# A helical minibinder against an HxlR-type helix-turn-helix protein

A phenylalanine stands at the start of a short helix in the target, an HTH hxlR-type domain-containing protein, with several arginines and a proline-rich loop nearby. A 92-residue minibinder was modelled against this surface and changed step by step, each variant being compared with the best so far, the working design. All structures and binding outcomes here came from computation, and none was measured.

Target: MQTDVNKERICPVAKTLSLIGGKWKGLLIYRLIDGKKRFNELQRMNPRISHRSLTLQLRELEASGLIKRTVYPVIPPKVEYELTELGQSMKPIIIAMYQWGRDYQDKESEGTASAKQTR

Starting binder: SHLENAYKYLLRFLKILDKKVDAFLAGESDLTKDELKEQLDSITDLFYEQEVDYMDVVEDAKENGESDEAKEIKKLHSQISAKIEEIEKKLQ

Co-folded model of the target and the binder:
Amino acid sequence: MQTDVNKERICPVAKTLSLIGGKWKGLLIYRLIDGKKRFNELQRMNPRISHRSLTLQLRELEASGLIKRTVYPVIPPKVEYELTELGQSMKPIIIAMYQWGRDYQDKESEGTASAKQTR
Amino acid sequence: SHLENAYKYLLRFLKILDKKVDAFLAGESDLTKDELKEQLDSITDLFYEQEVDYMDVVEDAKENGESDEAKEIKKLHSQISAKIEEIEKKLQ
């Protein structure tokens, strides 16, 4: 009985951040929203990520059930990553982050250029 | 275990990949430059994807002693890296 009180749930927002937070995971999910990508495609879309970091991020996202890795038995072999059903369920969150970020960036530009402008 | 699987898969995979890179370097095909770049991209997708397993082997060897398998894995990884760099220079 006593041990049950030591297994409290964390805040659901903190749980979400544990799955997609940090520098790369949310961005990788964003890059996969519109379809399958190869390892080098993801790296080129995010050129500051190292090969080791990209591999680690993809493995952690796969372990979380948000993406899956598919090996196609063709010559030469082809490996693709894509969102799972669970990963696709993140889409409204990722799109909201994108829209908020874009609107914030637009307001920053307007603030620097808007002196003396009416309306 | 993950580490035991890493040693087995990585050694076998790198031997196969080394042969594929050697065949690519032999240049016995009528492929266009774009087709050659696609084949290189396929090879490097697979090779770079192994960096976490490779680093696990390197770290294990550092902590627990370097087996003959670890020595061979390091040699193949270095050889494949050098061959990929050579191919990239030829396709520039």
């Amino acid at each position: 009985m006593q041990t049950d009180v030591n297994k409290e749930r964390i805040c659901p927002v903190a749980k979400t951040l544990s799955l997609i937070g940090g520098k790369w995971k949310g961005l990788l999910i964003y890059r996969l929203i519109d379809g399958k990508k190869r390892f080098n495609e993801l790296q080129r879309m995010n050129p500051r990520i190292s090969h080791r970091s990209l591999t680690l991020q993809l493995r952690e996202l796969e372990a979380s059930g948000l993406i899956k890795r598919t090996v196609y038995p063709v010559i030469p072999p082809k490996v693709e990553y894509e969102l799972t059903e669970l990963g696709q369920s993140m889409k409204p969150i990722i799109i909201a982050m994108y829209q908020w970020g874009r609107d914030y960036q637009d307001k920053e530009s307007e603030g620097t250029a808007s002196a003396k402008q009416t309306r | 275990s993950h580490l035991e699987n890493a040693y087995k898969y990585l050694l076998r995979f790198l031997k196969i990949l080394d042969k594929k890179v050697d065949a690519f370097l032999a240049g016995e095909s009528d492929l266009t430059k774009d087709e050659l770049k696609e084949q290189l991209d396929s090879i490097t997708d697979l090779f770079y994807e192994q960096e976490v397993d490779y680093m696990d082997v390197v770290e294990d060897a550092k902590e627990n002693g370097e087996s003959d398998e670890a020595k061979e894995i390091k040699k193949l990884h270095s050889q494949i890296s050098a061959k990929i760099e050579e191919i990239e220079k030829k396709l520039q």

The binder's second helix made the starting contacts. Its Asp45 and Glu49 lay against that phenylalanine, the target's Phe39, while other acidic side chains paired with target arginines.

## 1. Positions 38, 46, 48 and 59

Against the starting design, changing the binder's glutamate 38 to glycine, leucine 46 to tyrosine, tyrosine 48 to serine and glutamate 59 to tyrosine lowered predicted affinity. The glutamates had paired with the target's Arg38 and Arg52, Leu46 had touched its Pro77, and Tyr48 its Phe39 and His51. No reliable pose emerged, and no single change could be blamed.

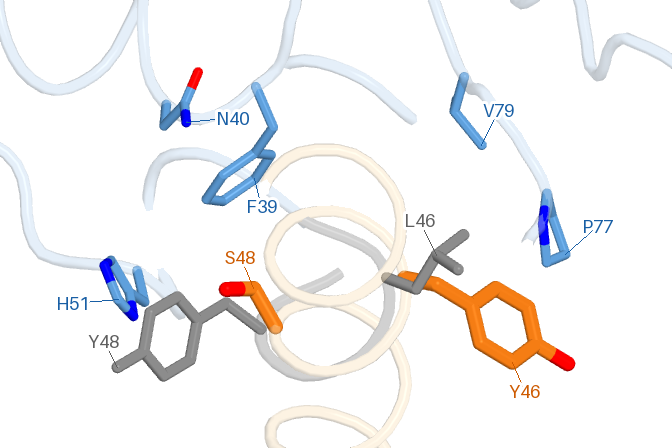
Tyrosine 48 to serine and leucine 46 to tyrosine near Phe39, His51 and Pro77, with old side chains gray, new ones orange and target residues blue. Each close-up shows one of several predicted models, with close polar atoms joined by dashes; the discussion ignores those that don't recur across predictions.

## 2. Positions 42 and 49

With serine 42 changed to asparagine and glutamate 49 to glutamine, the binder's hold was predicted to loosen greatly. Ser42 had hydrogen-bonded to the backbone of the target's Pro77, and Glu49 had engaged its Arg69 and Tyr81. Glutamine cannot form a salt bridge, but the uncertain pose left the cause open.

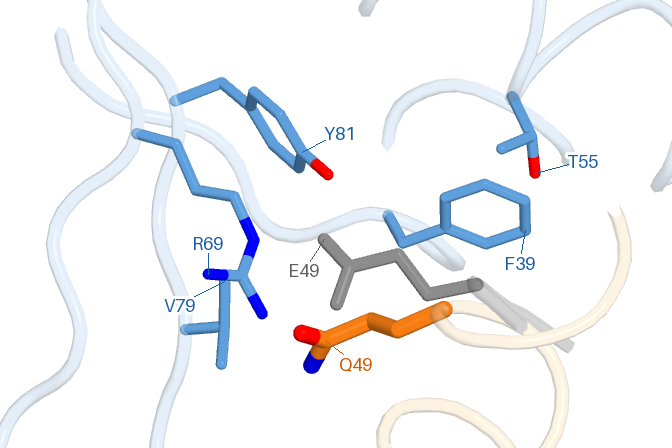
Glutamate 49 to glutamine, laid onto the earlier pose, near Phe39, Arg69 and Tyr81.

## 3. Positions 45 and 59

Binding was evaluated for aspartate 45 to lysine with glutamate 59 to alanine, which badly hurt predicted binding. Asp45 had paired with the target's Arg38 and hydrogen-bonded to both backbone and side chain of its Asn40. Lysine might be repelled there, although Glu59's salt bridge went too, and the complex could not be modelled reliably.

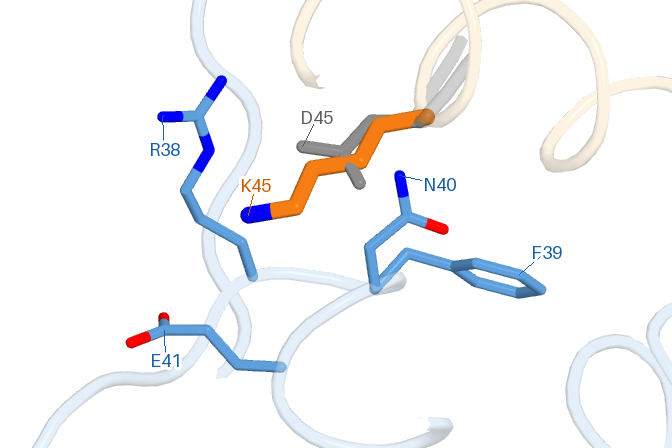
Aspartate 45 to lysine, laid onto the earlier pose, near Arg38, Phe39 and Asn40.

## 4. Position 59

Glutamate 59 to lysine weakened predicted binding. A positive charge replaced the partner of the target's Arg52, and the placement became uncertain. Repulsion was plausible in this setting, as was simple loss of the salt bridge.

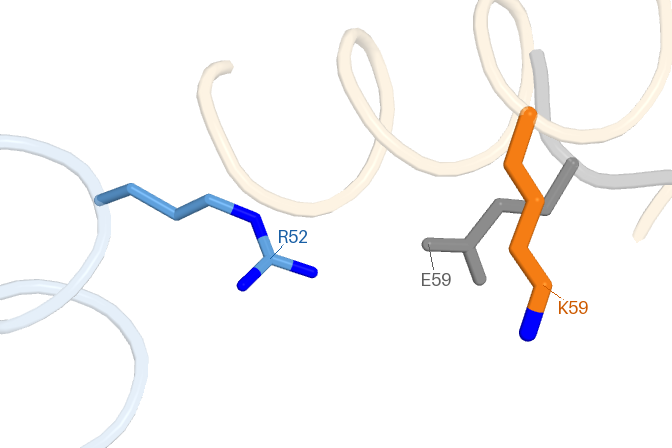
Glutamate 59 to lysine near Arg52.

## 5. Position 59

Next came glutamate 59 to glycine, and the resulting binder was predicted to be about as tight as the working design. Glycine made no lasting target contact, so the bridge to Arg52 appeared dispensable. Lysine had therefore probably done more than remove it.

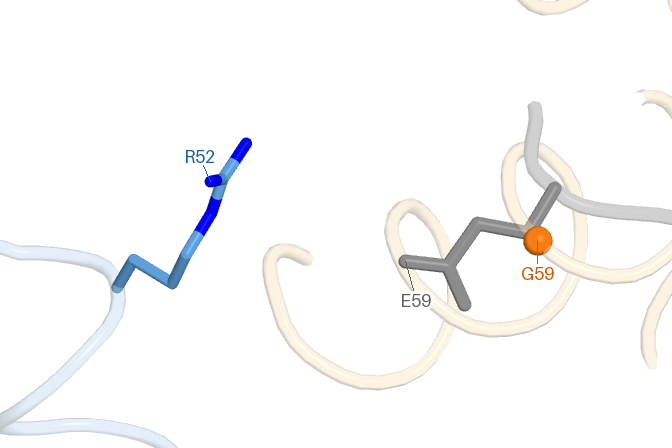
Glutamate 59 to glycine near Arg52.

## 6. Position 45

Relative to the working design, aspartate 45 to tryptophan sharply lowered predicted affinity. No dependable pose was found. The bulky, uncharged ring presumably could not replace a carboxylate fitted among the target's Arg38, Phe39 and Asn40.

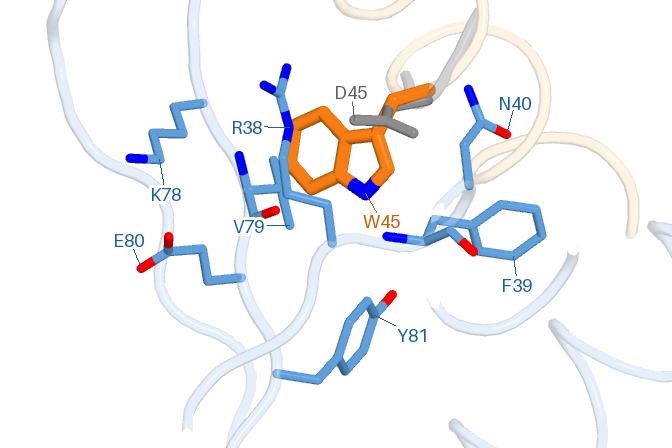
Tryptophan replacing aspartate 45, laid onto the earlier pose, near Arg38, Phe39 and Asn40.

## 7. Positions 38 and 45

Once glutamate 38 became aspartate and aspartate 45 became asparagine, the modelled hold loosened. Both residues had paired with the target's Arg38. One change shortened the reach and the other removed the charge, so either might have mattered; the pose was too uncertain to tell.

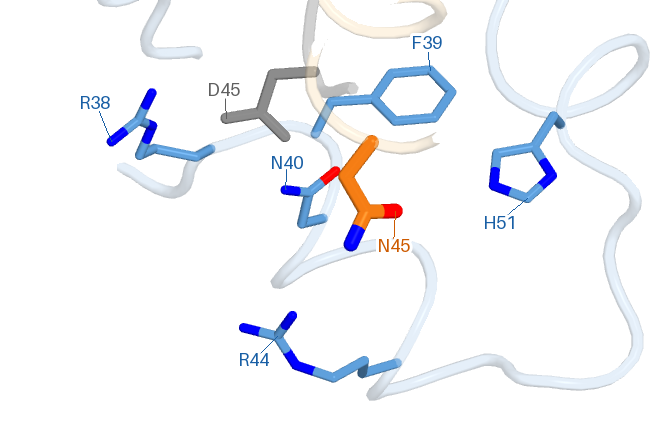
Aspartate 45 to asparagine near Arg38, Phe39 and Asn40.

## 8. Positions 45 and 59

Aspartate 45 to asparagine was then evaluated with glutamate 59 to methionine, and the pair severely hurt predicted binding, leaving no trustworthy pose. Because position 59 had tolerated losing its bridge, suspicion fell on Asn45, which kept aspartate's shape without its charge.

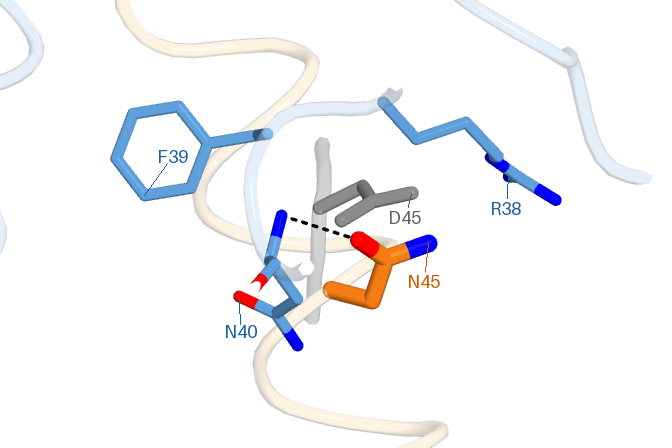
Aspartate 45 to asparagine beside Arg38, Phe39 and Asn40.

## 9. Positions 20 and 55

Lysine 20 to tryptophan, with methionine 55 to glutamine, greatly improved predicted binding. Lys20, on the binder's first helix, had made no lasting contact, whereas Trp20 lay against the target's Ile75, Pro76 and Pro77. The binder's Gln39 and Ile43 also gained contact with Pro76, while Gln55 touched the target's Arg52 as methionine had.

Aromatic rings stack well on prolines, making tryptophan the likelier contributor, though it was not tested alone. This became the working design.

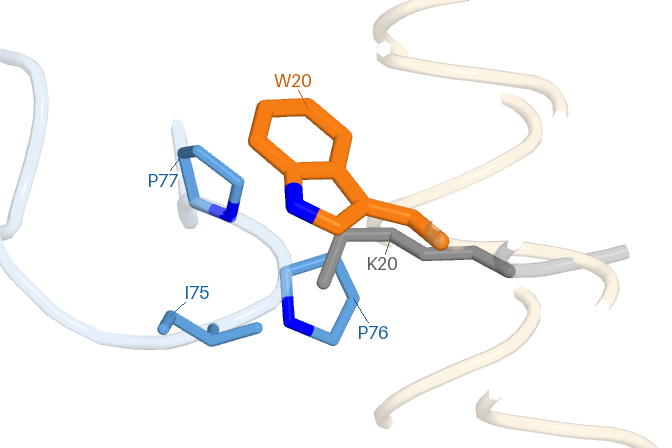
Lysine 20 to tryptophan beside Ile75, Pro76 and Pro77.

## 10. Positions 38, 48, 52 and 53

This design changed glutamate 38 to aspartate, tyrosine 48 to leucine, valine 52 to lysine and aspartate 53 to glutamate, and was predicted to be a far looser binder. Val52 had nestled against the target's Arg52, Thr55 and Leu56, an unlikely home for lysine. Yet Tyr48's ring was also lost and both acids changed length, with no reliable pose to separate the effects.

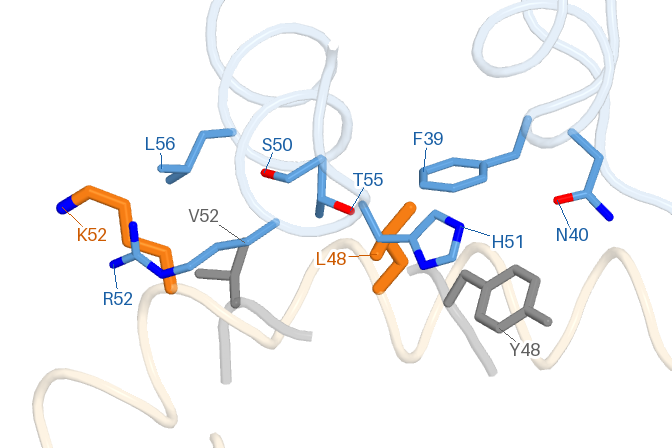
Tyrosine 48 to leucine and valine 52 to lysine, laid onto the earlier pose, near Phe39, His51, Arg52 and Leu56.

## 11. Positions 4, 45, 49 and 59

Against the working design, glutamate 4 to leucine, aspartate 45 to glutamate, glutamate 49 to methionine and glutamate 59 to lysine left predicted affinity near baseline. Glu45 retained the bonds to the target's Arg38 and Asn40 backbone. Met49 gave up the Arg69 salt bridge but lay against Phe39, Val79 and Tyr81, perhaps compensating through nonpolar contact.

Positions 4 and 59 had no lasting target contact before or after, which may explain why Lys59 was tolerated here. These changes were not kept.

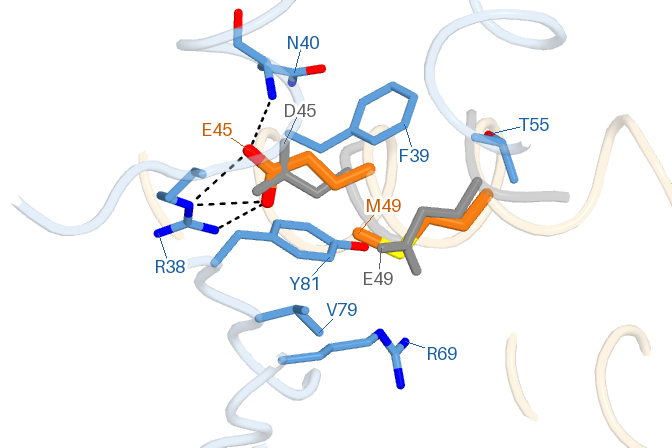
Glutamate 49 to methionine and aspartate 45 to glutamate near Arg38, Phe39, Asn40 and Tyr81.

## 12. Position 45

With aspartate 45 changed to leucine, the hold was expected to loosen greatly, and the binder could not be placed reliably. Leucine is close to aspartate in size, suggesting that the target's Arg38 and Asn40 needed charge and hydrogen-bond acceptors as well as fit.

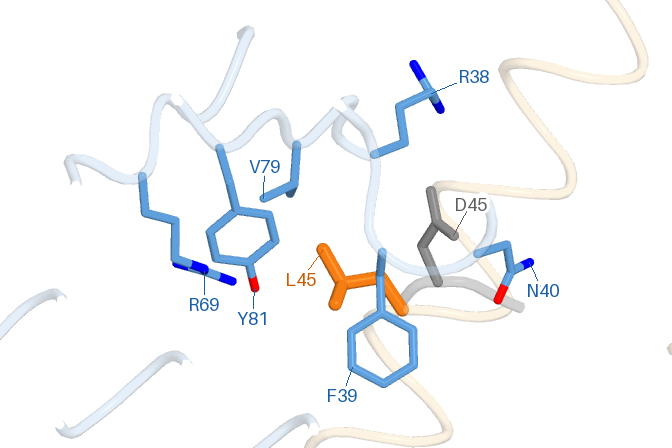
Aspartate 45 to leucine near Arg38, Phe39 and Asn40.

## 13. Positions 38, 42, 51 and 52

Binding was evaluated for glutamate 38 to arginine, serine 42 to threonine, glutamate 51 to glutamine and valine 52 to leucine, which together badly hurt predicted binding. The new arginine replaced a partner of the target's Arg38, inviting repulsion, and leucine may have crowded its Thr55 and Leu56. Without a dependable pose, both explanations remained conjecture.

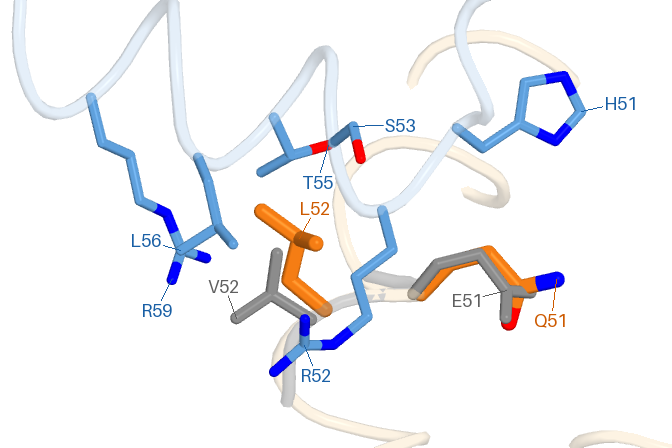
Valine 52 to leucine and glutamate 51 to glutamine, laid onto the earlier pose, near His51, Arg52, Thr55 and Leu56.

## 14. Positions 42, 43, 45 and 51

Serine 42 to valine, isoleucine 43 to phenylalanine, aspartate 45 to serine and glutamate 51 to aspartate greatly weakened predicted binding. Ser45 still bonded to the target's Asn40 backbone, but neither it nor Val42 bonded to Arg38 as their predecessors had. Phe43 stayed on Pro76, and Asp51 hydrogen-bonded to His51. New salt bridges to the target's Lys78 and Arg44 apparently could not compensate.

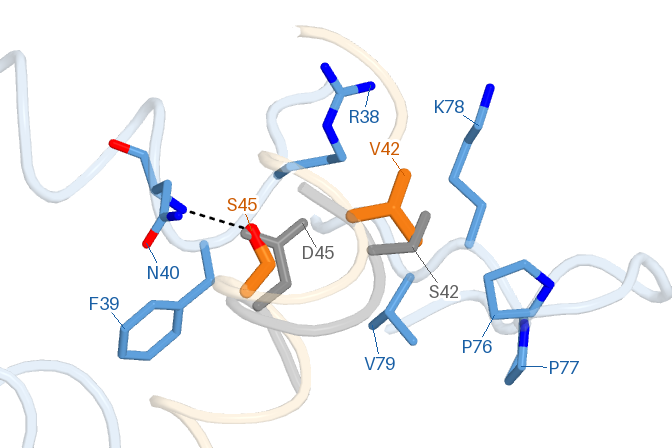
Aspartate 45 to serine and serine 42 to valine near Arg38, Asn40, Pro76 and Lys78.

## 15. Position 41

The next change was aspartate 41 to glutamate, and the resulting binder was predicted to be tighter. In the working design, Asp41 had only grazed the target's Arg38 and Asn40. Glu41 rested against both and formed a salt bridge with Arg44, probably thanks to its extra methylene. The change was carried forward.

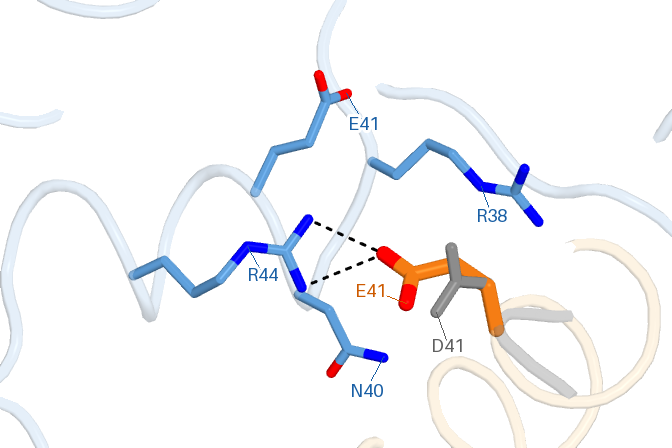
Aspartate 41 to glutamate near Arg38, Asn40 and Arg44.

## 16. Positions 6, 16, 42 and 52

From that baseline, alanine 6 to isoleucine, isoleucine 16 to leucine, serine 42 to asparagine and valine 52 to alanine raised predicted affinity. Asn42 kept serine's hydrogen bond to the target's Arg38, added one to the Pro76 backbone and touched Pro77 and Lys78. Ala52 preserved valine's contacts, while positions 6 and 16 stayed off the interface. The binder's Glu38 and Glu59 gained salt bridges to Lys78 and Arg52.

Asparagine's longer polar reach offered a plausible explanation, although it was not isolated and had accompanied Gln49 in the poorly faring design 2. All four changes entered the working design.

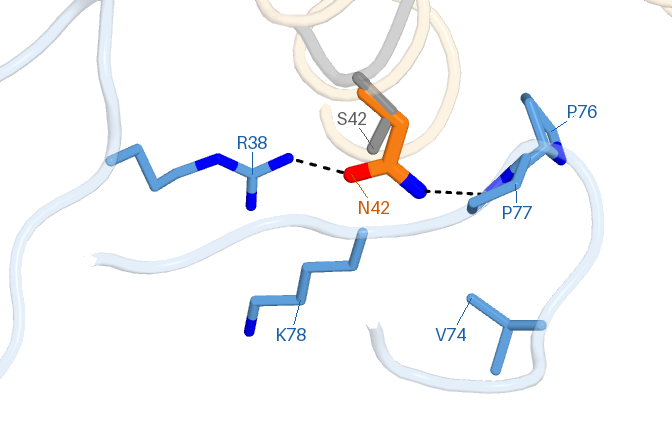
Serine 42 to asparagine among Arg38, Pro76, Pro77 and Lys78.

## 17. Positions 45 and 51

When aspartate 45 became alanine and glutamate 51 became glutamine, the computed hold loosened greatly. Ala45 merely brushed the target's Phe39 and Asn40, and Gln51 shifted from its His51 to Arg52. Salt bridges from the binder's Glu38 and Asp56 also vanished. Earlier designs pointed to losing Asp45 as the likelier cause.

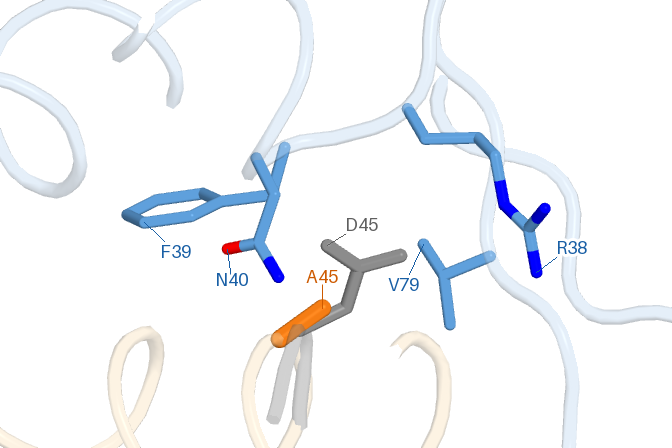
Aspartate 45 to alanine near Arg38, Phe39 and Asn40.

## 18. Position 49

Glutamate 49 to arginine was evaluated alone and severely hurt predicted binding. Arginine kept contact with the target's Phe39 and Tyr81 but placed positive charge beside its Arg59 and Arg69. Since neutral methionine had been tolerated among other changes, repulsion probably mattered beyond the lost salt bridge.

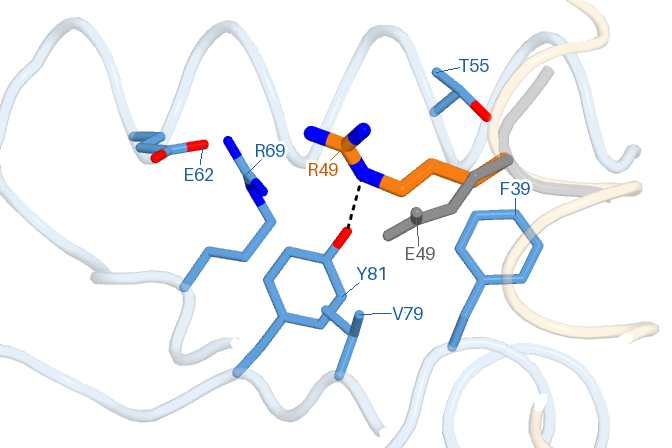
Glutamate 49 to arginine near Phe39, Arg69 and Tyr81.

## 19. Position 59

Glutamate 59 to leucine had essentially no effect on predicted binding. The bridge to the target's Arg52 disappeared, and the binder's Ala52 gained a backbone hydrogen bond to that residue. As with glycine, the bridge seemed expendable. The working design stayed unchanged.

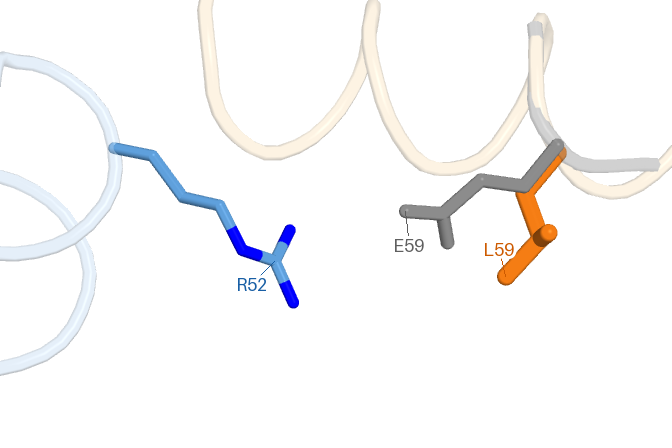
Glutamate 59 to leucine near Arg52.

## What the predictions favored

Design 16, which included the changes from designs 9 and 15, was the best overall. It was predicted to bind far better than the start, with a confidently modelled interface.

Final binder: SHLENIYKYLLRFLKLLDKWVDAFLAGESDLTKDELKEQLENITDLFYEQEADYQDVVEDAKENGESDEAKEIKKLHSQISAKIEEIEKKLQ

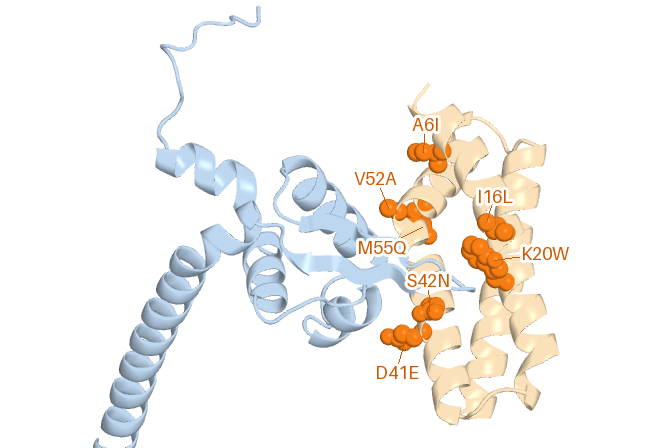
The final complex, with the target pale blue, the binder pale orange and side chains that differ from the start as orange spheres.

The predictions favored an acidic helix along this arginine-rich surface. Above all, they favored a carboxylate at binder position 45, facing the target's Arg38 and Asn40: every design without one fared worse. Glutamate suited position 41, where it reached Arg44, and position 49, beside Arg69 and Tyr81, although methionine at 49 was tolerated alongside other changes.

With less certainty, because the changes came in groups, they favored tryptophan at 20 against the target's prolines, asparagine at 42 to bond with that loop, an aromatic ring at 48 against Phe39 and His51, and a small nonpolar residue at 52. Position 59 could do without its salt bridge. The predictions argued against neutral side chains at 45 and against positive charge facing the target's arginines, most clearly at 49.